# Designing a minibinder against a bacterial RES domain-containing protein

## The starting design

The starting design was a helical minibinder of 90 residues, modelled against a bacterial RES domain-containing protein.

Target: MSLTLWRISKRKYADTAFSGEGARRVGGRWNSRGQGMVYTSGTLSLAALEVFVHMEVEDVATMLAGIRVDVPIEVEIDYLEVAQLPLNWRNIPAPSALAQMGDLWFRSGRTAILAVPSVVIPIEYNYLVNPSHPDFAKLTIESPQPFELDPRLWKV

Starting binder: MRETREELARRQRRARREIIRLARRMVRAADRGDADRLDRLIARALRAAAPYTEYTRAALQTVGDLMRNGDYDANIADDFDYILDAGLPF

Structure prediction before any mutation:
């Protein structure tokens, strides 16, 4: 019962995509600044949707890279479910409670991976990865491979 | 709205240049302890960000708030450039 995760990044940043630097510097929906977690998705197609909805128009021609991660069955995963979230969890900007939940998990060191509902496809999961957790070393992170969003996505 | 994607991209590129220019001035204002000038420069940068998505604007707002409050590390002013260059969710 192994799991595959995907992260898409700009090619320029692909070699450090699992350092946690971006989330540490700026924060995100599920983390405050200073918490160097890594955001991944449960499928490449969800990762592509997540990138697409967040891209700026000036970045349309930017080269992307896809990074596959294999999670062995012995790596424990914590789950947050929609029922545990505030009603406004899909808001932009996100309610601060979400970052507090991600920070709590990250600081606890309980698991290397926390599954969270995707705002884009709420019945699917994105996966937060803690690169400082001992189980991180058990993940197989493949070399970045070129990834291209289908240009028809940019119609209209 | 009748703006094409190409027109929006040009507006974003102009905005990026302006925001980066302002960020360099923010560093100098912060180094001098000139809180009023820093505040005005941040406000200008956030207004210049109007062509960007709510995600990008929210991230820039967060950096601006931290700078105003003095709750940041030495690299925070570079985070305006980082947000605009990295561009992807984290």
């Amino acid at each position: 019962m192994s799991l595959t995760l995907w992260r898409i990044s700009k090619r320029k940043y692909a070699d450090t995509a699992f350092s946690g630097e971006g989330a540490r510097r700026v924060g995100g929906r599920w983390n405050s600044r200073g918490q160097g977690m890594v955001y991944t998705s449960g499928t490449l197609s969800l990762a592509a949707l997540e990138v697409f909805v967040h891209m700026e128009v000036e970045d349309v021609a930017t080269m992307l890279a896809g990074i596959r991660v294999d999670v062995p069955i012995e790596v424990e995963i914590d789950y947050l479910e929609v029922a545990q979230l505030p009603l406004n969890w899909r808001n932009i900007p996100a309610p601060s409670a979400l970052a507090q939940m991600g920070d709590l998990w990250f600081r606890s060191g309980r698991t290397a991976i926390l599954a969270v509902p995707s705002v884009v496809i709420p019945i699917e999961y994105n996966y937060l990865v803690n690169p400082s957790h001992p189980d991180f070393a058990k993940l197989t992170i493949e070399s970045p491979q070129p990834f291209e969003l289908d240009p028809r996505l940019w119609k209209v | 709205m009748r703006e094409t994607r190409e027109e929006l991209a040009r507006r974003q590129r102009r905005a990026r240049r302006e925001i980066i220019r302002l960020a360099r001035r923010m560093v100098r204002a912060a180094d001098r302890g000139d809180a009023d000038r820093l505040d005005r420069l941040i406000a200008r940068a956030l207004r210049a960000a109007a062509p960007y998505t709510e995600y990008t604007r929210a991230a820039l707002q967060t950096v601006g708030d931290l700078m105003r409050n003095g709750d940041y590390d030495a690299n925070i002013a570079d985070d305006f450039d980082y947000i605009l260059d990295a561009g992807l969710p984290f």

Every structure and every effect on binding described here was computed, not measured.

The binder's helix 1 and the start of helix 3 met the target's E56, V57 and E58, while binder E54 and Y55 lay against target I92. Helix 4 crossed target Y13, G22 and V26, and its aspartates paired with target K12, R25 and R33. A short tail followed. Each mutant was built on and compared with the baseline, the best design up to that point.

## Helix 1 and the target's acidic stretch

The predicted grip of the mutant carrying Q12S, R13K, Y52L and L88M loosened. Binder Q12 had hydrogen-bonded to target E56 and the backbone of V57 and E58, but the shorter serine reached only E58. Binder L52 lost the tyrosine's hold on E58, and helix 1 had less contact with target V57. New contacts, from K13 to target E58 and M88 to target H54, apparently did not compensate.

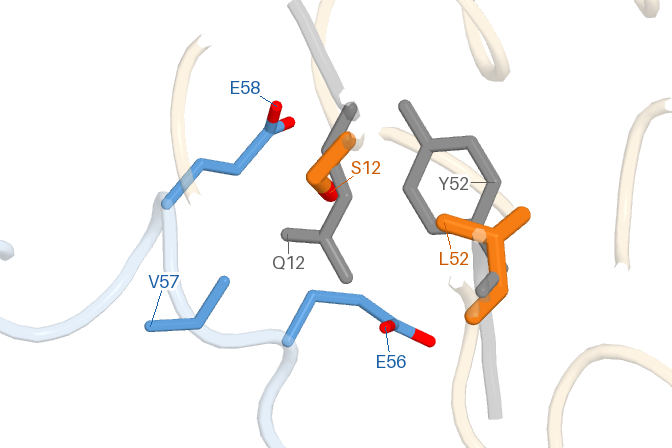
Q12S and Y52L beside target E56, V57 and E58, with old side chains in gray, new ones in orange and target residues in blue. Each close-up shows one of several predicted models, with close polar atoms joined by dashes; the text counts only contacts that most of the models share.

When R5H went into the binder, predicted affinity held. Arginine had rested on target V57 and W154 and hydrogen-bonded to the W154 backbone. Histidine kept V57 and touched target V156 instead, suggesting that the hydrogen bond was dispensable.

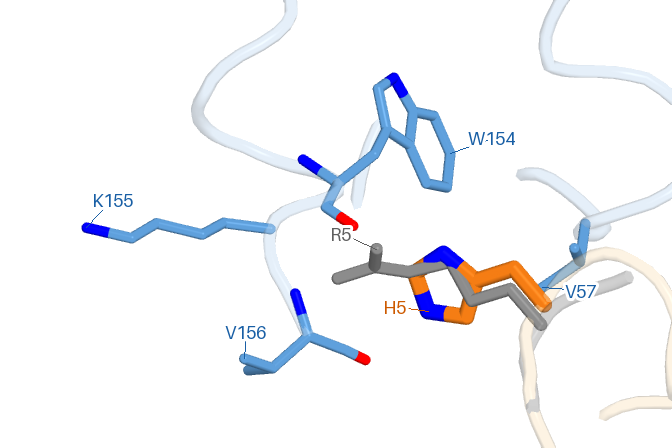
R5H with target V57, W154 and V156.

## Helix 4 and the tail

Introduced together, E54L, D79E, G87P and L88Q compromised the modelled affinity. Binder L54 still met target I92, while E79 kept the salt bridge to target R25 but lost the one to R33. In the tail, P87 gained target K10 and Y13, and Q88 gained H54. The contacts offered no clear explanation, although replacing flexible glycine with proline may have strained the backbone.

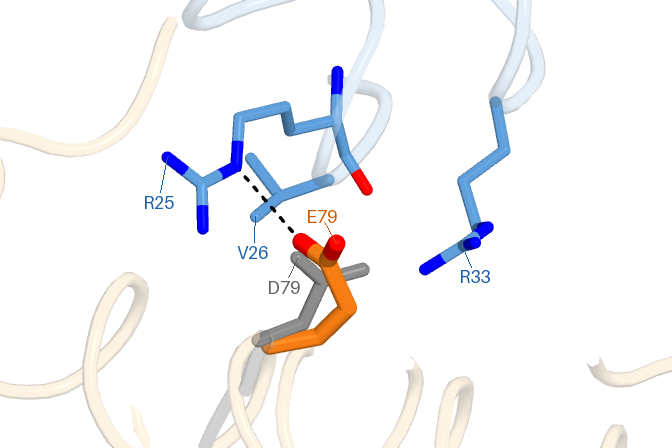
D79E with target R25, V26 and R33.

Within the binder, the combination of Y52I, I83E, L88V and F90A decreased predicted affinity. Binder I52 lost the tyrosine's contacts with target E58. E83 put a charge against the nonpolar target V26, probably a poor substitute for isoleucine. V88 reached target G22 and V26, and position 90 stayed marginal. No single edit could be blamed.

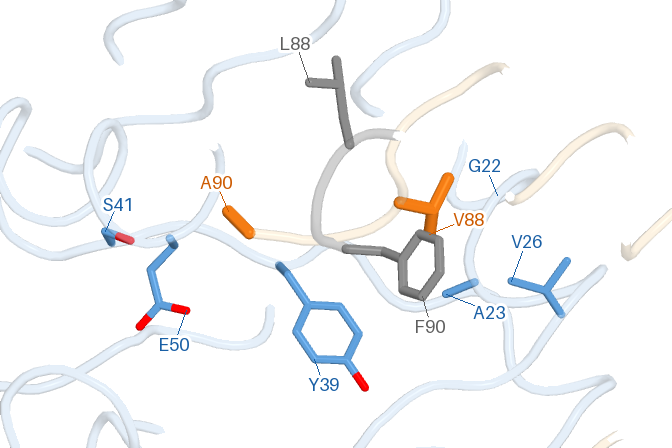
F90A and L88V near target G22, V26, Y39 and E50, with the old binder laid onto the new pose.

Between the baseline and the D79E mutant, neither was predicted to bind better. The longer acid again paired with target R25 and let go of R33. One salt bridge seemed enough here, so this edit alone was unlikely to explain the earlier loss.

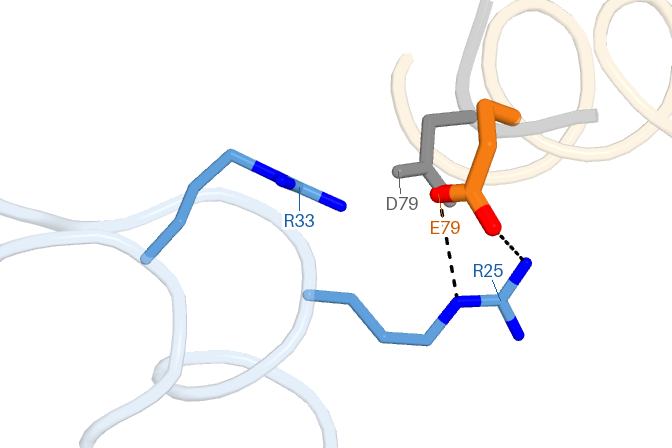
D79E with target R25 and R33.

The computed grip of the mutant with D36A, L66N, L88P and P89Q tightened, and it became the baseline. The tail had made little contact, but now binder P88 rested on target H54. Q89 lay among target G22, A23, G27 and Y39 and formed a backbone hydrogen bond with R29. Binder N66 mostly withdrew from target R33, which gained a salt bridge to binder D71, and binder D85 gained one to target K10. Position 36 remained outside the interface. A better-seated tail was a plausible cause, though no edit was isolated.

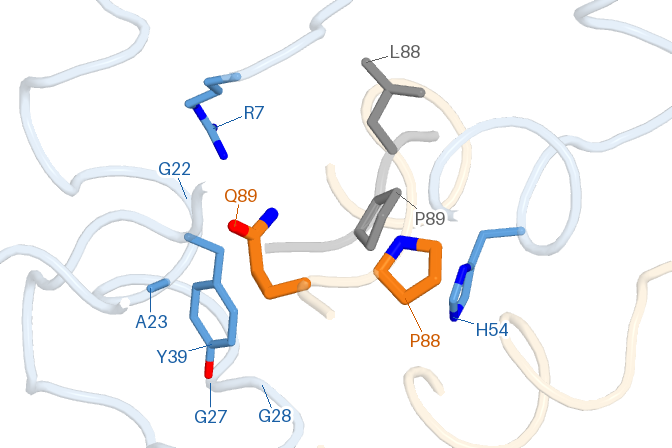
P89Q and L88P with target G22, A23, G27, Y39 and H54.

With Y52F, E54P, Y82F and Q89P in the binder, expected affinity held. Binder F52 kept target E56 but lost E58, P54 only grazed target I92, and F82 kept target Y13, G22 and R25 but lost V26. P89 occupied much the same site as glutamine, without the backbone bond to target R29. Neither that bond nor the tyrosine hydroxyls appeared essential.

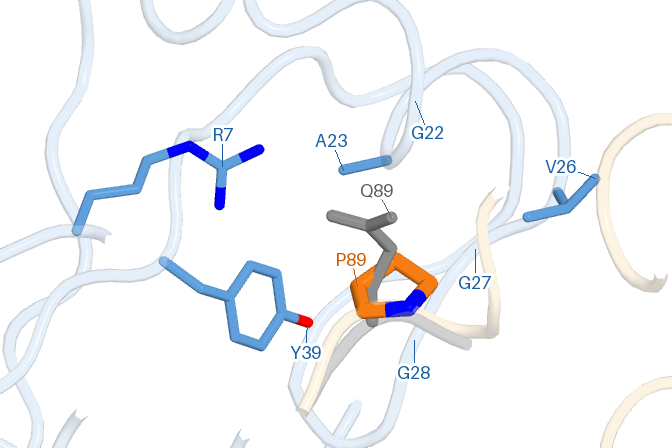
Q89P with target A23, G27, G28 and Y39.

Introduced as a set, D71R, I83W, D85F and Q89F severely compromised predicted affinity. The charge reversal at binder position 71 removed the salt bridge to target R33. F85 could not reproduce the aspartate's salt bridges to target K10 and K12 or its hydrogen bond to Y13. F89 left its site altogether, while W83 stayed on target V26. Lost charge pairing and excess bulk probably both contributed.

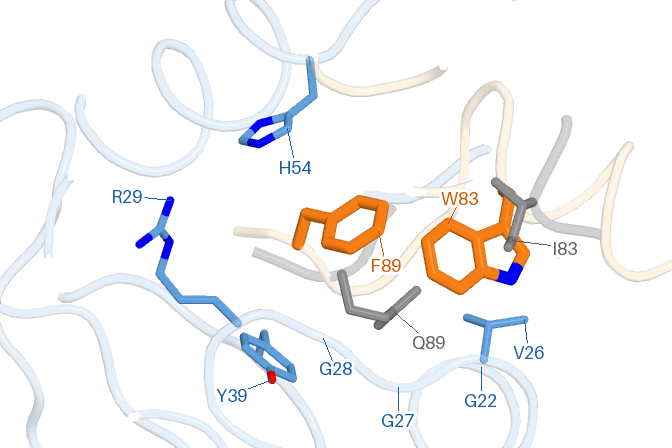
Q89F and I83W with target G22, V26, G27, R29 and Y39.

On its own, I83V did not alter the binder's modelled affinity. Valine still covered target V26, which gained binder V63 as a neighbour and lost Y82. A smaller nonpolar side chain seemed sufficient.

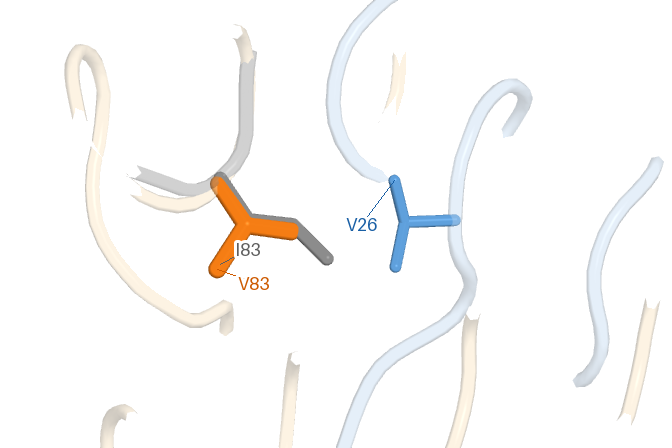
I83V with target V26.

Of the baseline and the mutant carrying A9S, E54Y, D79S and Y82F, the baseline was the better predicted binder by far. Binder S79 lost the salt bridge to target R25, S9 made only glancing contact with target E58, and F82 lost target V26. Binder Q89 also gave up target G27 and R29. A new hydrogen bond from Y54 to the target's I92 backbone did not offset this. Since Y82F had been tolerated in another combination, and D79E had kept both charge and predicted affinity, removing that acid was a reasonable but unproven suspect.

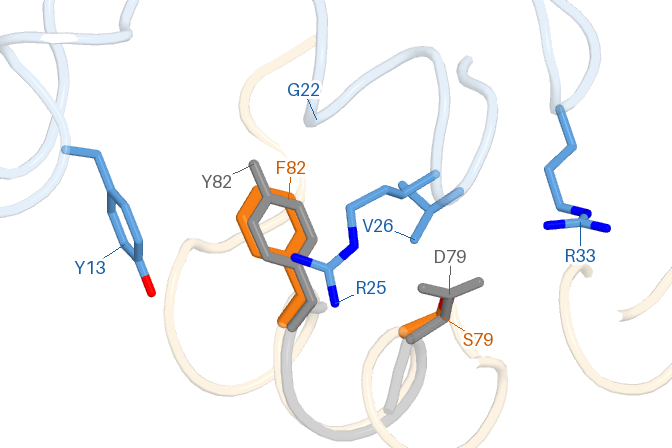
Y82F and D79S with target Y13, G22, R25 and V26.

The predicted grip of the Q89N mutant neither tightened nor loosened. Asparagine kept target A23 and Y39 and the backbone bond to R29. It lost G22 but hydrogen-bonded to the target's G27 backbone, so either amide seemed to suit this glycine-rich site.

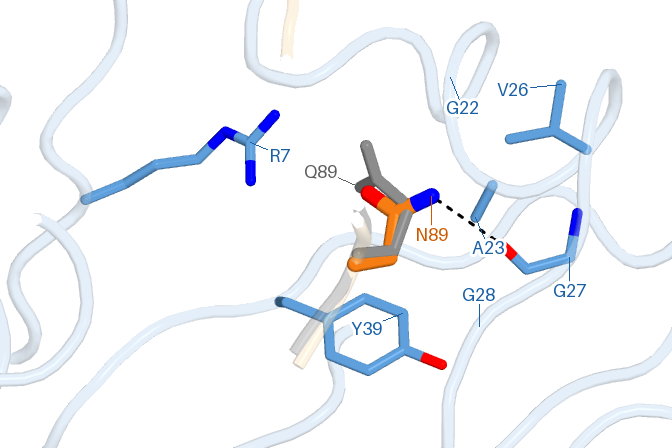
Q89N with target A23, G27 and Y39.

## Positions set back from the interface

When A23L went into the binder, computed affinity rose, and this mutant became the baseline. Neither side chain at this helix 1 position made lasting contact with the target. Elsewhere, binder F80 gained target V26 and Y82 gained target E21, while binder Y52 lost target E58 and D71 lost target R33. Leucine may have adjusted the packing of the binder's own helices, but the contacts did not establish this.

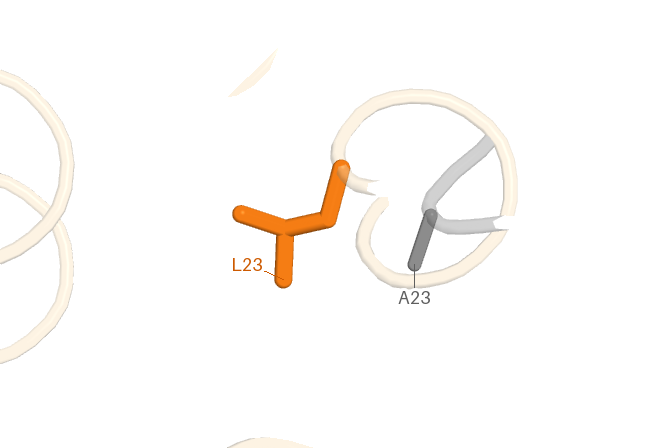
A23L, with no target residue close enough to be drawn.

Introduced into helix 4, D78A conserved the predicted affinity. Both side chains only brushed target R25, so this acid probably contributed little despite sitting next to binder D79.

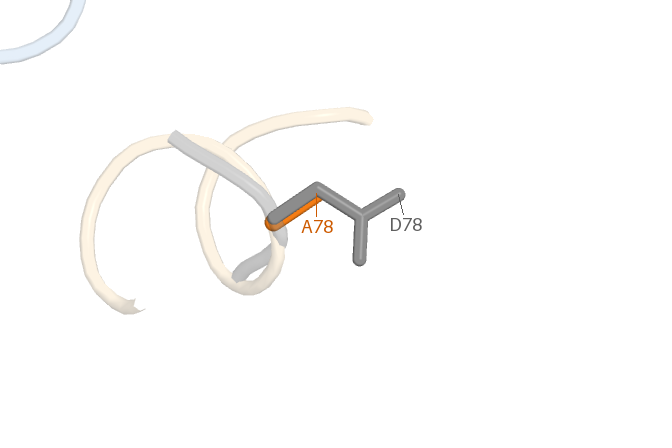
D78A, with no target residue near enough to show.

## Helices 3 and 1 around target H54, E56 and I92

Within the binder, Y55T decreased the expected affinity. The tyrosine in helix 3 had spanned target V53, H54 and I92. Threonine reached only H54, albeit with a new hydrogen bond, and binder P88 lost its own contact with that histidine. The ring's broad surface was probably worth more than the added polar bond.

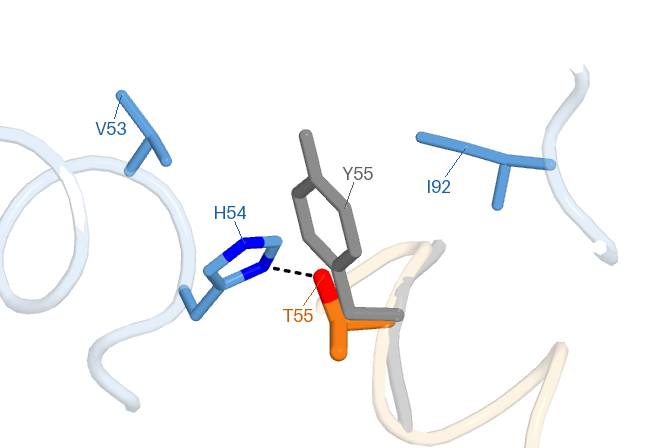
Y55T with target V53, H54 and I92.

Of the baseline and the Q12M mutant, neither came out as the better predicted binder. Methionine gave up the hydrogen bonds to target E56 and the E58 backbone but still lay against E58. Binder R5 and A9 also lost contacts with target V57 and E58, respectively. Glutamine's polar bonds thus appeared replaceable by a side chain of similar length.

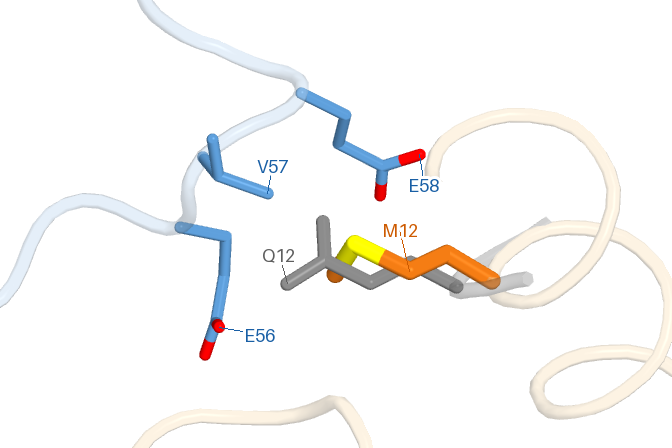
Q12M with target E56, V57 and E58.

The modelled grip of the E54A mutant was unchanged. Glutamate had leaned on target I92, whereas alanine scarcely reached it. As with proline earlier, little seemed to depend on this contact.

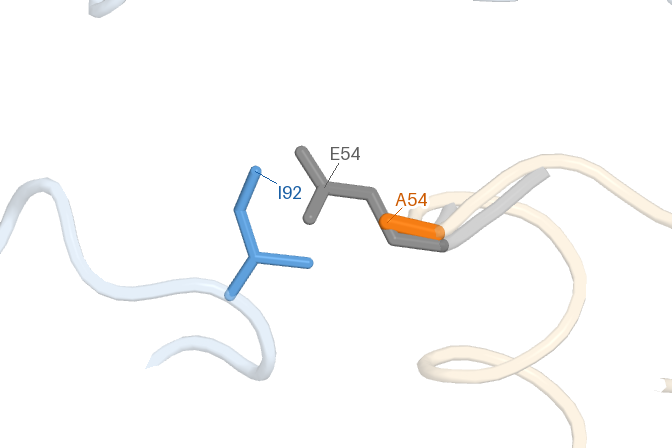
E54A with target I92.

## What the target wants from a binder

The best design carried A23L, D36A, L66N, L88P and P89Q. It was predicted to bind far better than the starting design, with a confidently modelled interface.

Final binder: MRETREELARRQRRARREIIRLLRRMVRAADRGDAARLDRLIARALRAAAPYTEYTRAALQTVGDNMRNGDYDANIADDFDYILDAGPQF

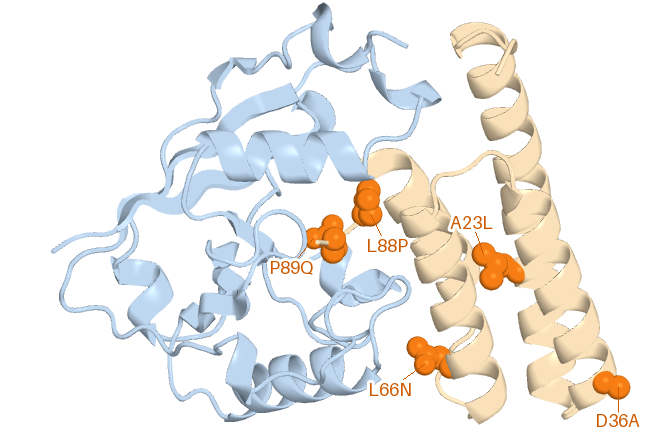
The whole final complex, with the target in pale blue, the binder in pale orange and side chains that differ from the start as orange spheres.

The predictions favored a large ring at binder position 55, covering target V53, H54 and I92, and leucine over alanine at binder position 23, away from the interface. Those preferences rested on single edits. Binder T53 and T56 hydrogen-bonded to target E56 but were never varied.

Largely from combined edits, the predictions also favored acids at binder position 79, facing target R25 and R33, and at 85, facing target K10, K12 and Y13. Isoleucine or valine at binder position 83 suited target V26, and aromatic rings served at binder positions 52 and 82. In the tail, they favored proline at 88 against target H54, followed by glutamine, asparagine or proline near target A23 and Y39. Binder positions 5, 12, 54 and 78 each tolerated a substitution.

The clearest thing to avoid was shrinking binder Y55 to threonine. Removing the acids that faced the target's basic residues, putting charge or bulk at binder position 83, placing phenylalanine at 89 and making 52 aliphatic all accompanied weaker predicted binding, though only alongside other edits.